Client: The target is a YolD-like family protein from Staphylococcus.

Target sequence: MQHYPNNSKRFNQYIIDQNKITRPVLSDDQLAELNIRLHEALQYAQPVEVKFYNNGFVDSVRLTIYRIDAINYEIDGYVYNQQQRQKISIFDILDIVLLP

Starting nanobody: EVQLVESGGGLVQPGGSLRLSCTTSTSIFTPYEMGWYRQAPGKQRELVASILFLGPAKYADSMKGRFTISRDNARNTVFLEMNNLTTEDTAVYYCNAKIVSRGGGTEDYWGQGTQVTVSS

Folding the sequences together gives this model.
């Protein structure tokens, strides 16, 4: 916990909000590549690093994807080396890299 | 095995509309892309429209504004809405599905085709 007065805490949140980006727009070629890599990862249980838009920032997580939810437009995965599941909206995915 | 079953073809008057559908018979592997091609007598098979699992759709230039492709990913079904049809649209329409193979290659699967005839 940072030792800031209330005004400093509100100023820090203001600075964080000003550094947020909008969701990047992917090209058609990028979307095609994501489609292929996502399906390869699912079909062959290949671990991946997923780069995704998260509330104004770009985050990444290492997953083994076990499902593509076609109703909610999400991927479901197990976080690498953890007993934790994570869901990521397909519309937030920016890049997928197959891991060895 | 992946099998594709088309339906919705038939005879229609010029200016009319048809809706084609195509469903995979198995879903062990989900196609990353599905689409429609057509072949008129004496012509080569040509792309009409295709759509990726995550989108977007793409269309041959000659189909702009008249045809709409959409996809129901839960049922592995692709649709083609065809409007304002002309006699030049008369062809056999084939469903296509593309499935990734091990190592990132692709495999194409084709339906048997459904006849669309536009005639007075």
């Amino acid at each position: 916990m940072q030792h800031y007065p209330n005004n400093s805490k509100r100023f820090n949140q203001y600075i964080i909000d000003q550094n947020k980006i909008t969701r990047p727009v992917l090209s058609d070629d990028q979307l095609a590549e994501l489609n292929i890599r996502l399906h390869e990862a699912l079909q062959y249980a290949q671990p991946v690093e997923v780069k995704f838009y998260n509330n104004g920032f770009v985050d990444s997580v290492r997953l083994t994807i076990y499902r593509i939810d076609a109703i909610n437009y999400e991927i479901d995965g197990y976080v690498y080396n953890q007993q934790q599941r994570q869901k990521i909206s397909i519309f937030d995915i920016l890049d997928i890299v197959l891991l060895p | 095995e992946v099998q594709l079953v088309e339906s919705g073809g038939g005879l229609v008057q010029p200016g009319g509309s048809l809706r084609l559908s195509c469903t995979t018979s198995t879903s062990i592997f989900t196609p990353y892309e599905m689409g429609w091609y057509r072949q008129a007598p004496g012509k080569q098979r040509e792309l009409v429209a295709s759509i990726l699992f995550l989108g977007p759709a793409k269309y041959a230039d000659s189909m702009k504004g008249r045809f709409t492709i959409s996809r129901d990913n839960a049922r592995n079904t692709v649709f083609l809405e065809m409007n304002n049809l002309t006699t030049e649209d008369t062809a056999v329409y084939y469903c296509n599905a593309k499935i990734v193979s091990r190592g990132g290659g692709t495999e194409d699967y084709w339906g048997q085709g459904t006849q669309v005839t536009v005639s007075s």

Consultant: All structures and binding effects here are computed predictions, untested by experiment.

Client: How would you describe the impact of T30S/F53I on the nanobody's binding?

Consultant: Negative, most likely. The changes remove a methyl group in CDR1 and an aromatic ring in CDR2. Neither this mutant nor the starting design is placed reliably on the target, so contacts cannot explain the drop.

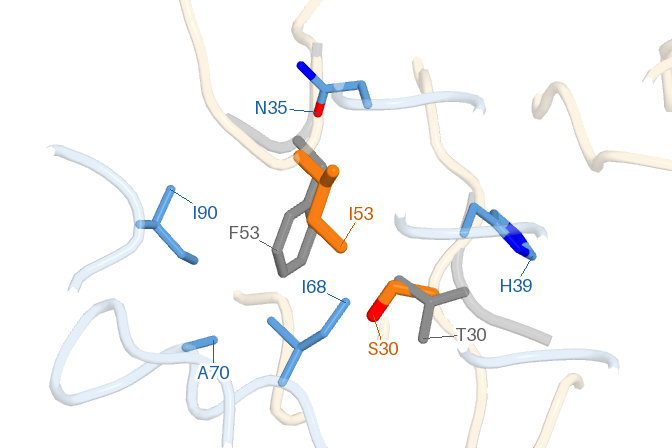
T30S/F53I near target N35, H39, I68 and I90, with old side chains gray, new ones orange and target residues blue. Dashes in these pictures mark polar contacts in a single prediction; the text counts only contacts that most of the models share.

Client: Is binding gained or reduced with T30G/F53I?

Consultant: Reduced, by prediction, again with an uncertain pose. Both mutants share F53I, which casts suspicion on losing the ring, but neither isolates it.

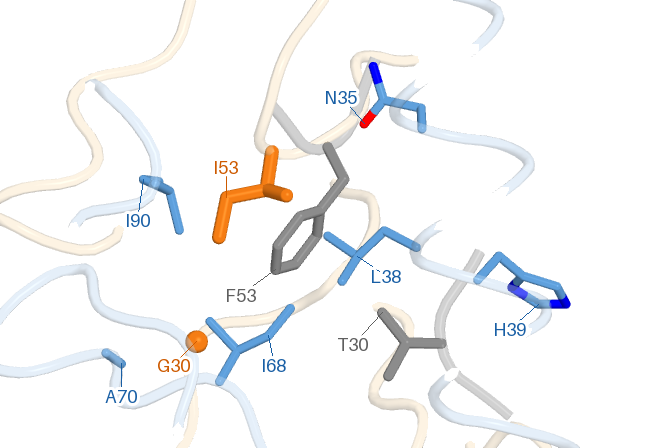
T30G/F53I near target L38, H39, I68 and I90.

Client: Might the L54M mutant be expected to bind more poorly?

Consultant: No; binding should be similar. This CDR2 methionine rests against target I90 and makes a backbone hydrogen bond to target N35. Those contacts bring no evident advantage, so the starting design remains the baseline.

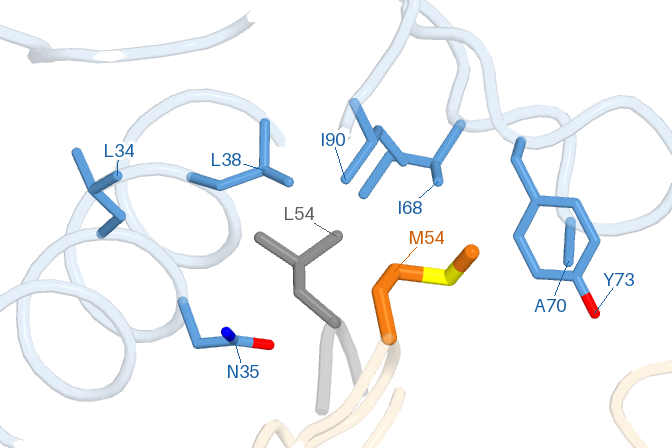
L54M near target L34, N35 and I90.

Client: Does T30H/L54T reduce affinity?

Consultant: Yes, predicted affinity decreases. CDR1 gains a polar ring and CDR2 trades leucine for a smaller, more polar residue. Without a dependable pose, the cause stays open.

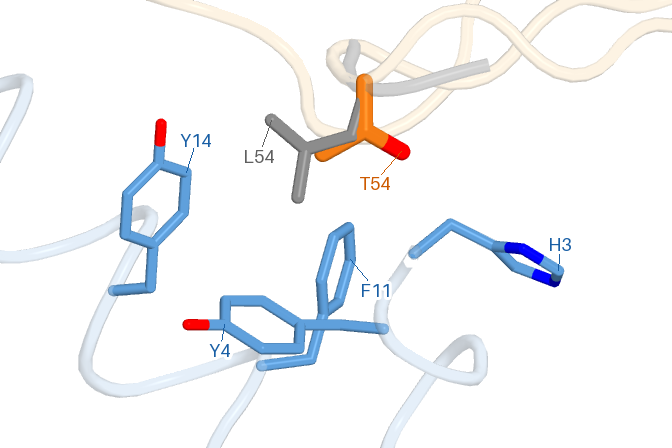
L54T, with the old binder laid onto the new pose, near target H3, Y4, F11 and Y14.

Client: What's Y32F/L52G likely to do to binding?

Consultant: Likely enhance it, and this becomes the baseline. The nanobody now has a credible pose: its F32, in CDR1, lies against target I36 and H39 and makes a backbone hydrogen bond to target N35, which G52 in CDR2 just grazes. Shedding the hydroxyl or the leucine's bulk may let the loops settle onto this helix, though the two effects cannot be separated.

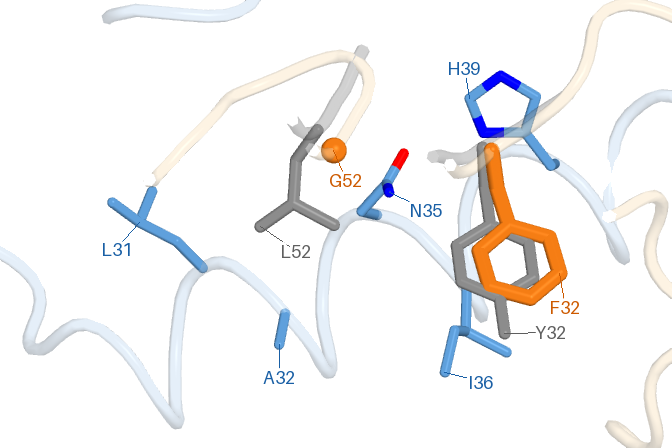
Y32F/L52G near target N35, I36 and H39.

Client: Could you tell me whether R102I improves affinity over that baseline?

Consultant: No, predicted affinity drops sharply. R102 in CDR3 leans on target Y44 and makes a backbone hydrogen bond to it; with isoleucine, the pose becomes uncertain. A short, branched side chain may be unable to lie along the ring as arginine does.

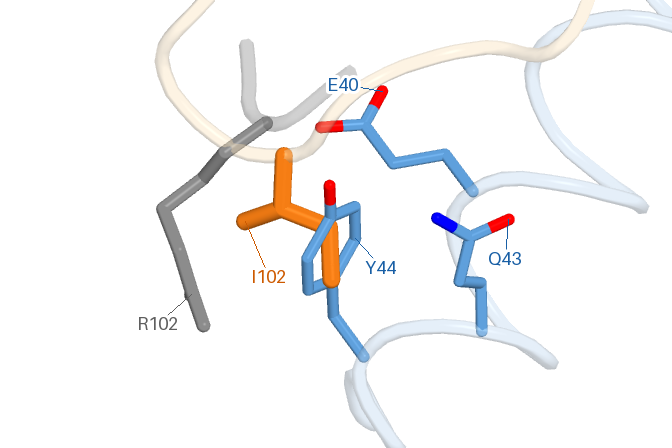
R102I laid onto the earlier pose, near target E40, Q43 and Y44.

Client: How would you describe the impact of G104D?

Consultant: Negative, most likely. G104 in CDR3 makes a backbone hydrogen bond to target E40, while the mutant has no reliable placement. Aspartate may repel that glutamate or restrict a turn that needs glycine.

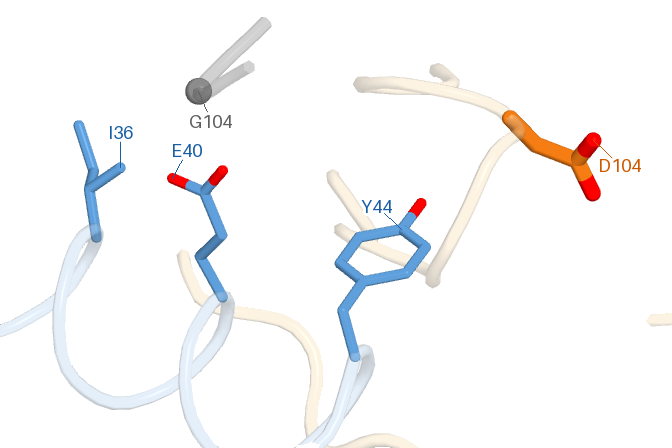
G104D laid onto the earlier pose, near target I36, E40 and Y44.

Client: Is binding gained or reduced with S101I/R102L?

Consultant: Greatly reduced, by prediction, and the pose is unresolved. Binder S101 only brushes target E40 and Y44, so losing the arginine again looks the likelier cause, though S101I may contribute.

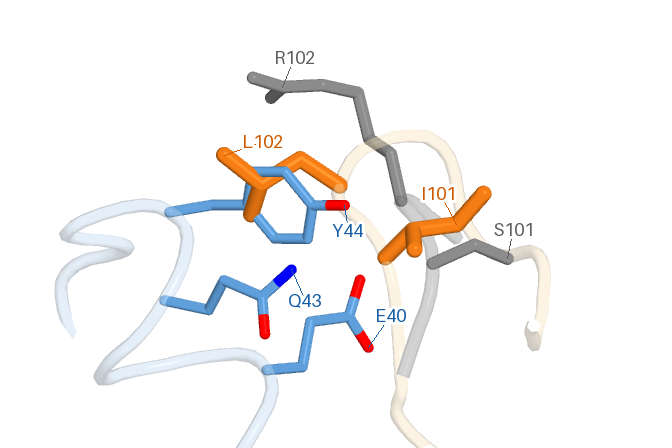
S101I/R102L laid onto the earlier pose, near target E40, Q43 and Y44.

Client: Might L54F be expected to bind more poorly?

Consultant: Yes, poorer binding is expected. The leucine fits against target L34, N35 and I90, whereas the mutant cannot be placed with confidence. A rigid ring may fit less easily than leucine or the flexible methionine tolerated earlier.

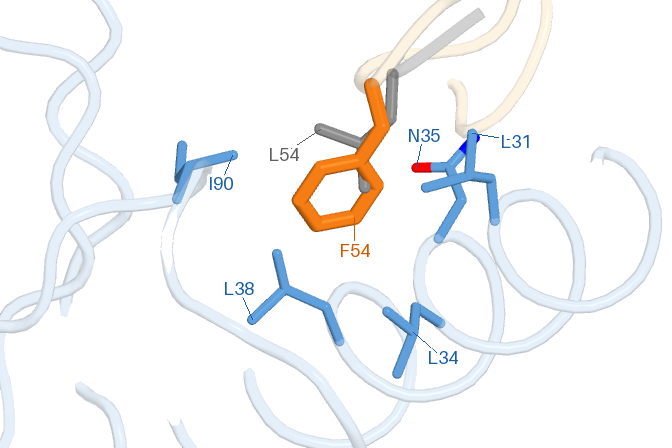
L54F near target L34, N35 and I90.

Client: Does V100I reduce affinity?

Consultant: No, predicted affinity increases, and the change joins the baseline. This CDR3 residue keeps its packing against target H39, E40 and Q43 and, one carbon larger, reaches Y44 too. That may outweigh the losses: its backbone hydrogen bond to Q43, binder R102's bond and packing with Y44, and binder L54's contact with target I90.

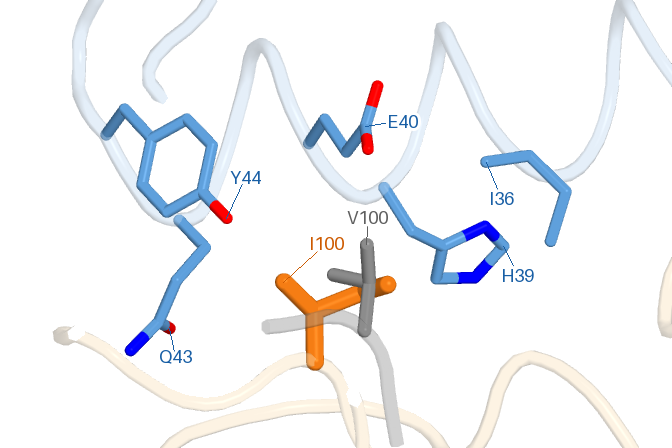
V100I near target H39, E40, Q43 and Y44.

Client: What's F32L likely to do to binding?

Consultant: Likely diminish it greatly. The phenylalanine covers target I36 and H39, and with leucine no convincing pose remains. Hydrophobicity alone seems insufficient; the flat ring probably matters.

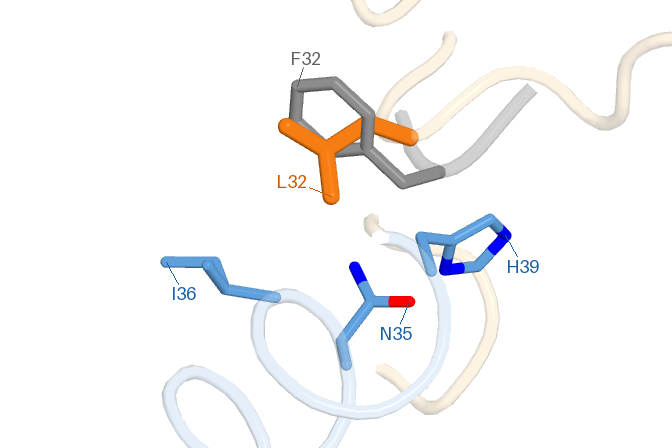
F32L near target N35, I36 and H39.

Client: Could you tell me whether P56V improves affinity?

Consultant: Yes, predicted affinity improves greatly, making this the baseline. The CDR2 proline contacts target D28; valine keeps that contact and adds target L31, which binder L54 now meets as well. Covering this leucine, perhaps helped by a freer backbone, plausibly explains the gain.

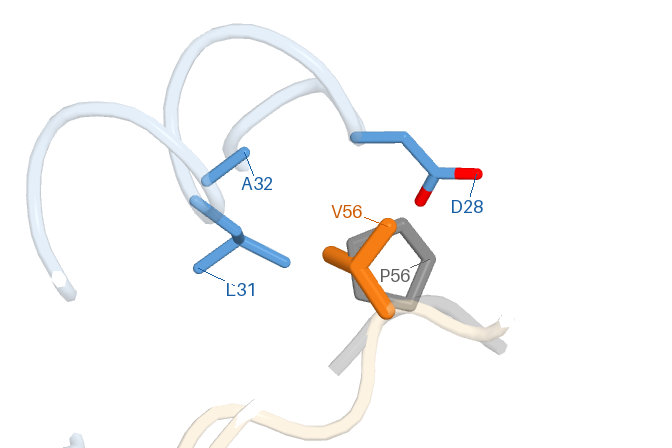
P56V near target D28, L31 and A32.

Client: How would you describe the impact of G52T?

Consultant: Strongly negative, most likely. Threonine, like glycine, only skims target N35, while binder R102 loses its current contact with target Q43. These contacts hardly explain so large a drop; the loop may need glycine's small size or backbone freedom.

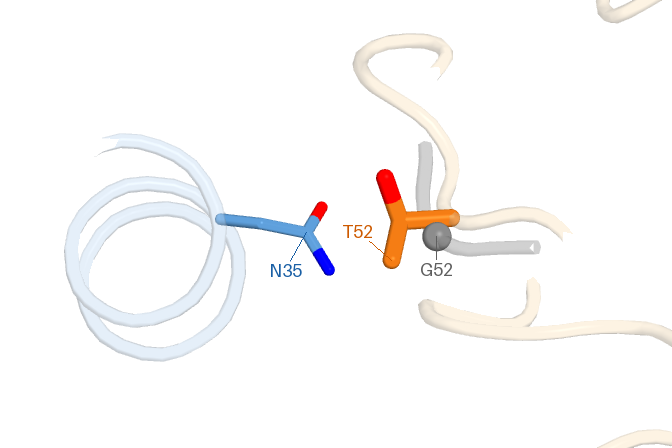
G52T near target N35.

Client: Is binding gained or reduced with F32S/V56H?

Consultant: Much reduced, in the prediction. Serine keeps the backbone bond to target N35 and contact with H39, but loses I36. Histidine adds target A32 and N35 to valine's contacts. Elsewhere, binder L54 regains target I90 and binder I100 loses target Y44. Removing the phenyl ring is a plausible cause, given F32L, but histidine may also suit the nonpolar patch poorly.

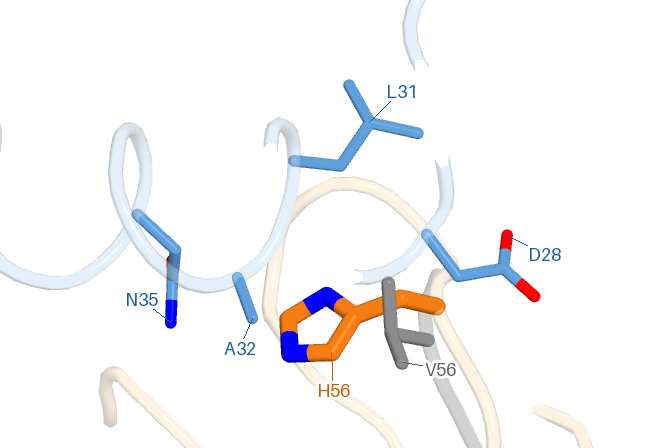
V56H near target D28, L31, A32 and N35.

Client: Might T30L/G52Y be expected to bind more poorly?

Consultant: Yes, much poorer binding is expected. The old residues scarcely reach the target, whereas leucine meets its H39 and I68, and tyrosine its A32 and N35. Binder F53 and L54 gain backbone hydrogen bonds to N35, but L54 leaves target L31. Bulk at position 52 may distort CDR2 despite the added contacts, consistent with G52T, though T30L's share is unknown.

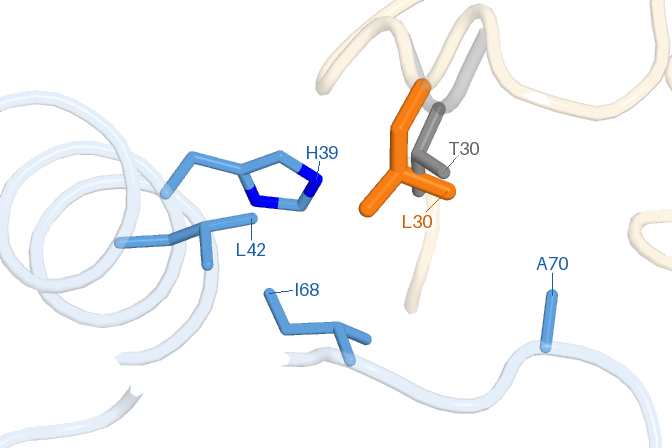
T30L near target H39, L42, I68 and A70.

Client: Does T30V/S101Q reduce affinity?

Consultant: Yes, predicted affinity falls steeply. Before and after, position 30 only grazes target H39, and position 101 target Q43 and Y44. Binder G104 gains a backbone hydrogen bond to Y44 while binder I100 loses its packing there. CDR3 may shift unfavorably, but the contacts leave the size of the drop unexplained.

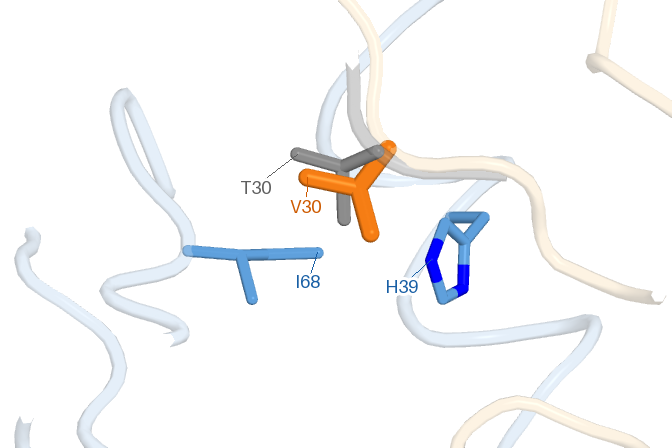
T30V near target H39 and I68.

Client: Which design comes out best overall?

Consultant: The one carrying Y32F/L52G/P56V/V100I. It is predicted to bind far better than the starting nanobody, with a confidently modelled interface.

Its sequence: EVQLVESGGGLVQPGGSLRLSCTTSTSIFTPFEMGWYRQAPGKQRELVASIGFLGVAKYADSMKGRFTISRDNARNTVFLEMNNLTTEDTAVYYCNAKIISRGGGTEDYWGQGTQVTVSS

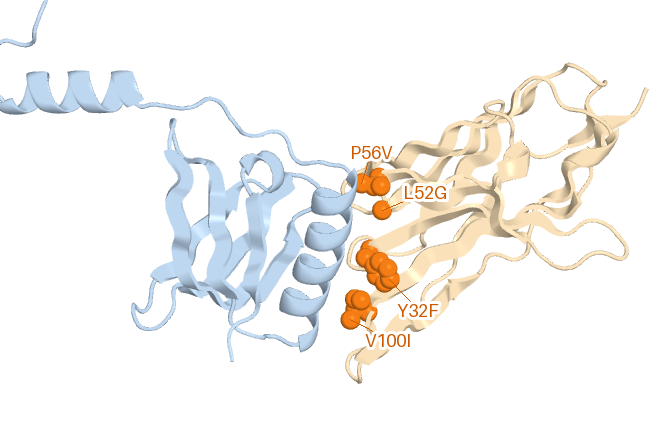
The final complex, with the target pale blue, the binder pale orange and the changed side chains as orange spheres.

Client: What does this target want from a binder?

Consultant: The predictions favor mostly nonpolar side chains along the target's helical surface from D28 to Y44. In CDR1, that means phenylalanine at 32, against target I36 and H39, with a backbone bond to N35. In CDR2, F53 spans target H39, I68, A70, Y73 and I90, while aliphatic L54 and V56 share target L31, and position 52 does best as glycine. In CDR3, I100 spans target H39, E40, Q43 and Y44, and the long R102 rests on Q43. Framework A74 adds a contact with target I71.

They disfavor losing the ring at 32, a ring at 54, a side chain at 52, aliphatic replacements for R102 and aspartate at 104. Changes to binder T30, F53 and S101 also fare poorly, though only paired changes support that. Extra contacts alone do not ensure better predicted binding.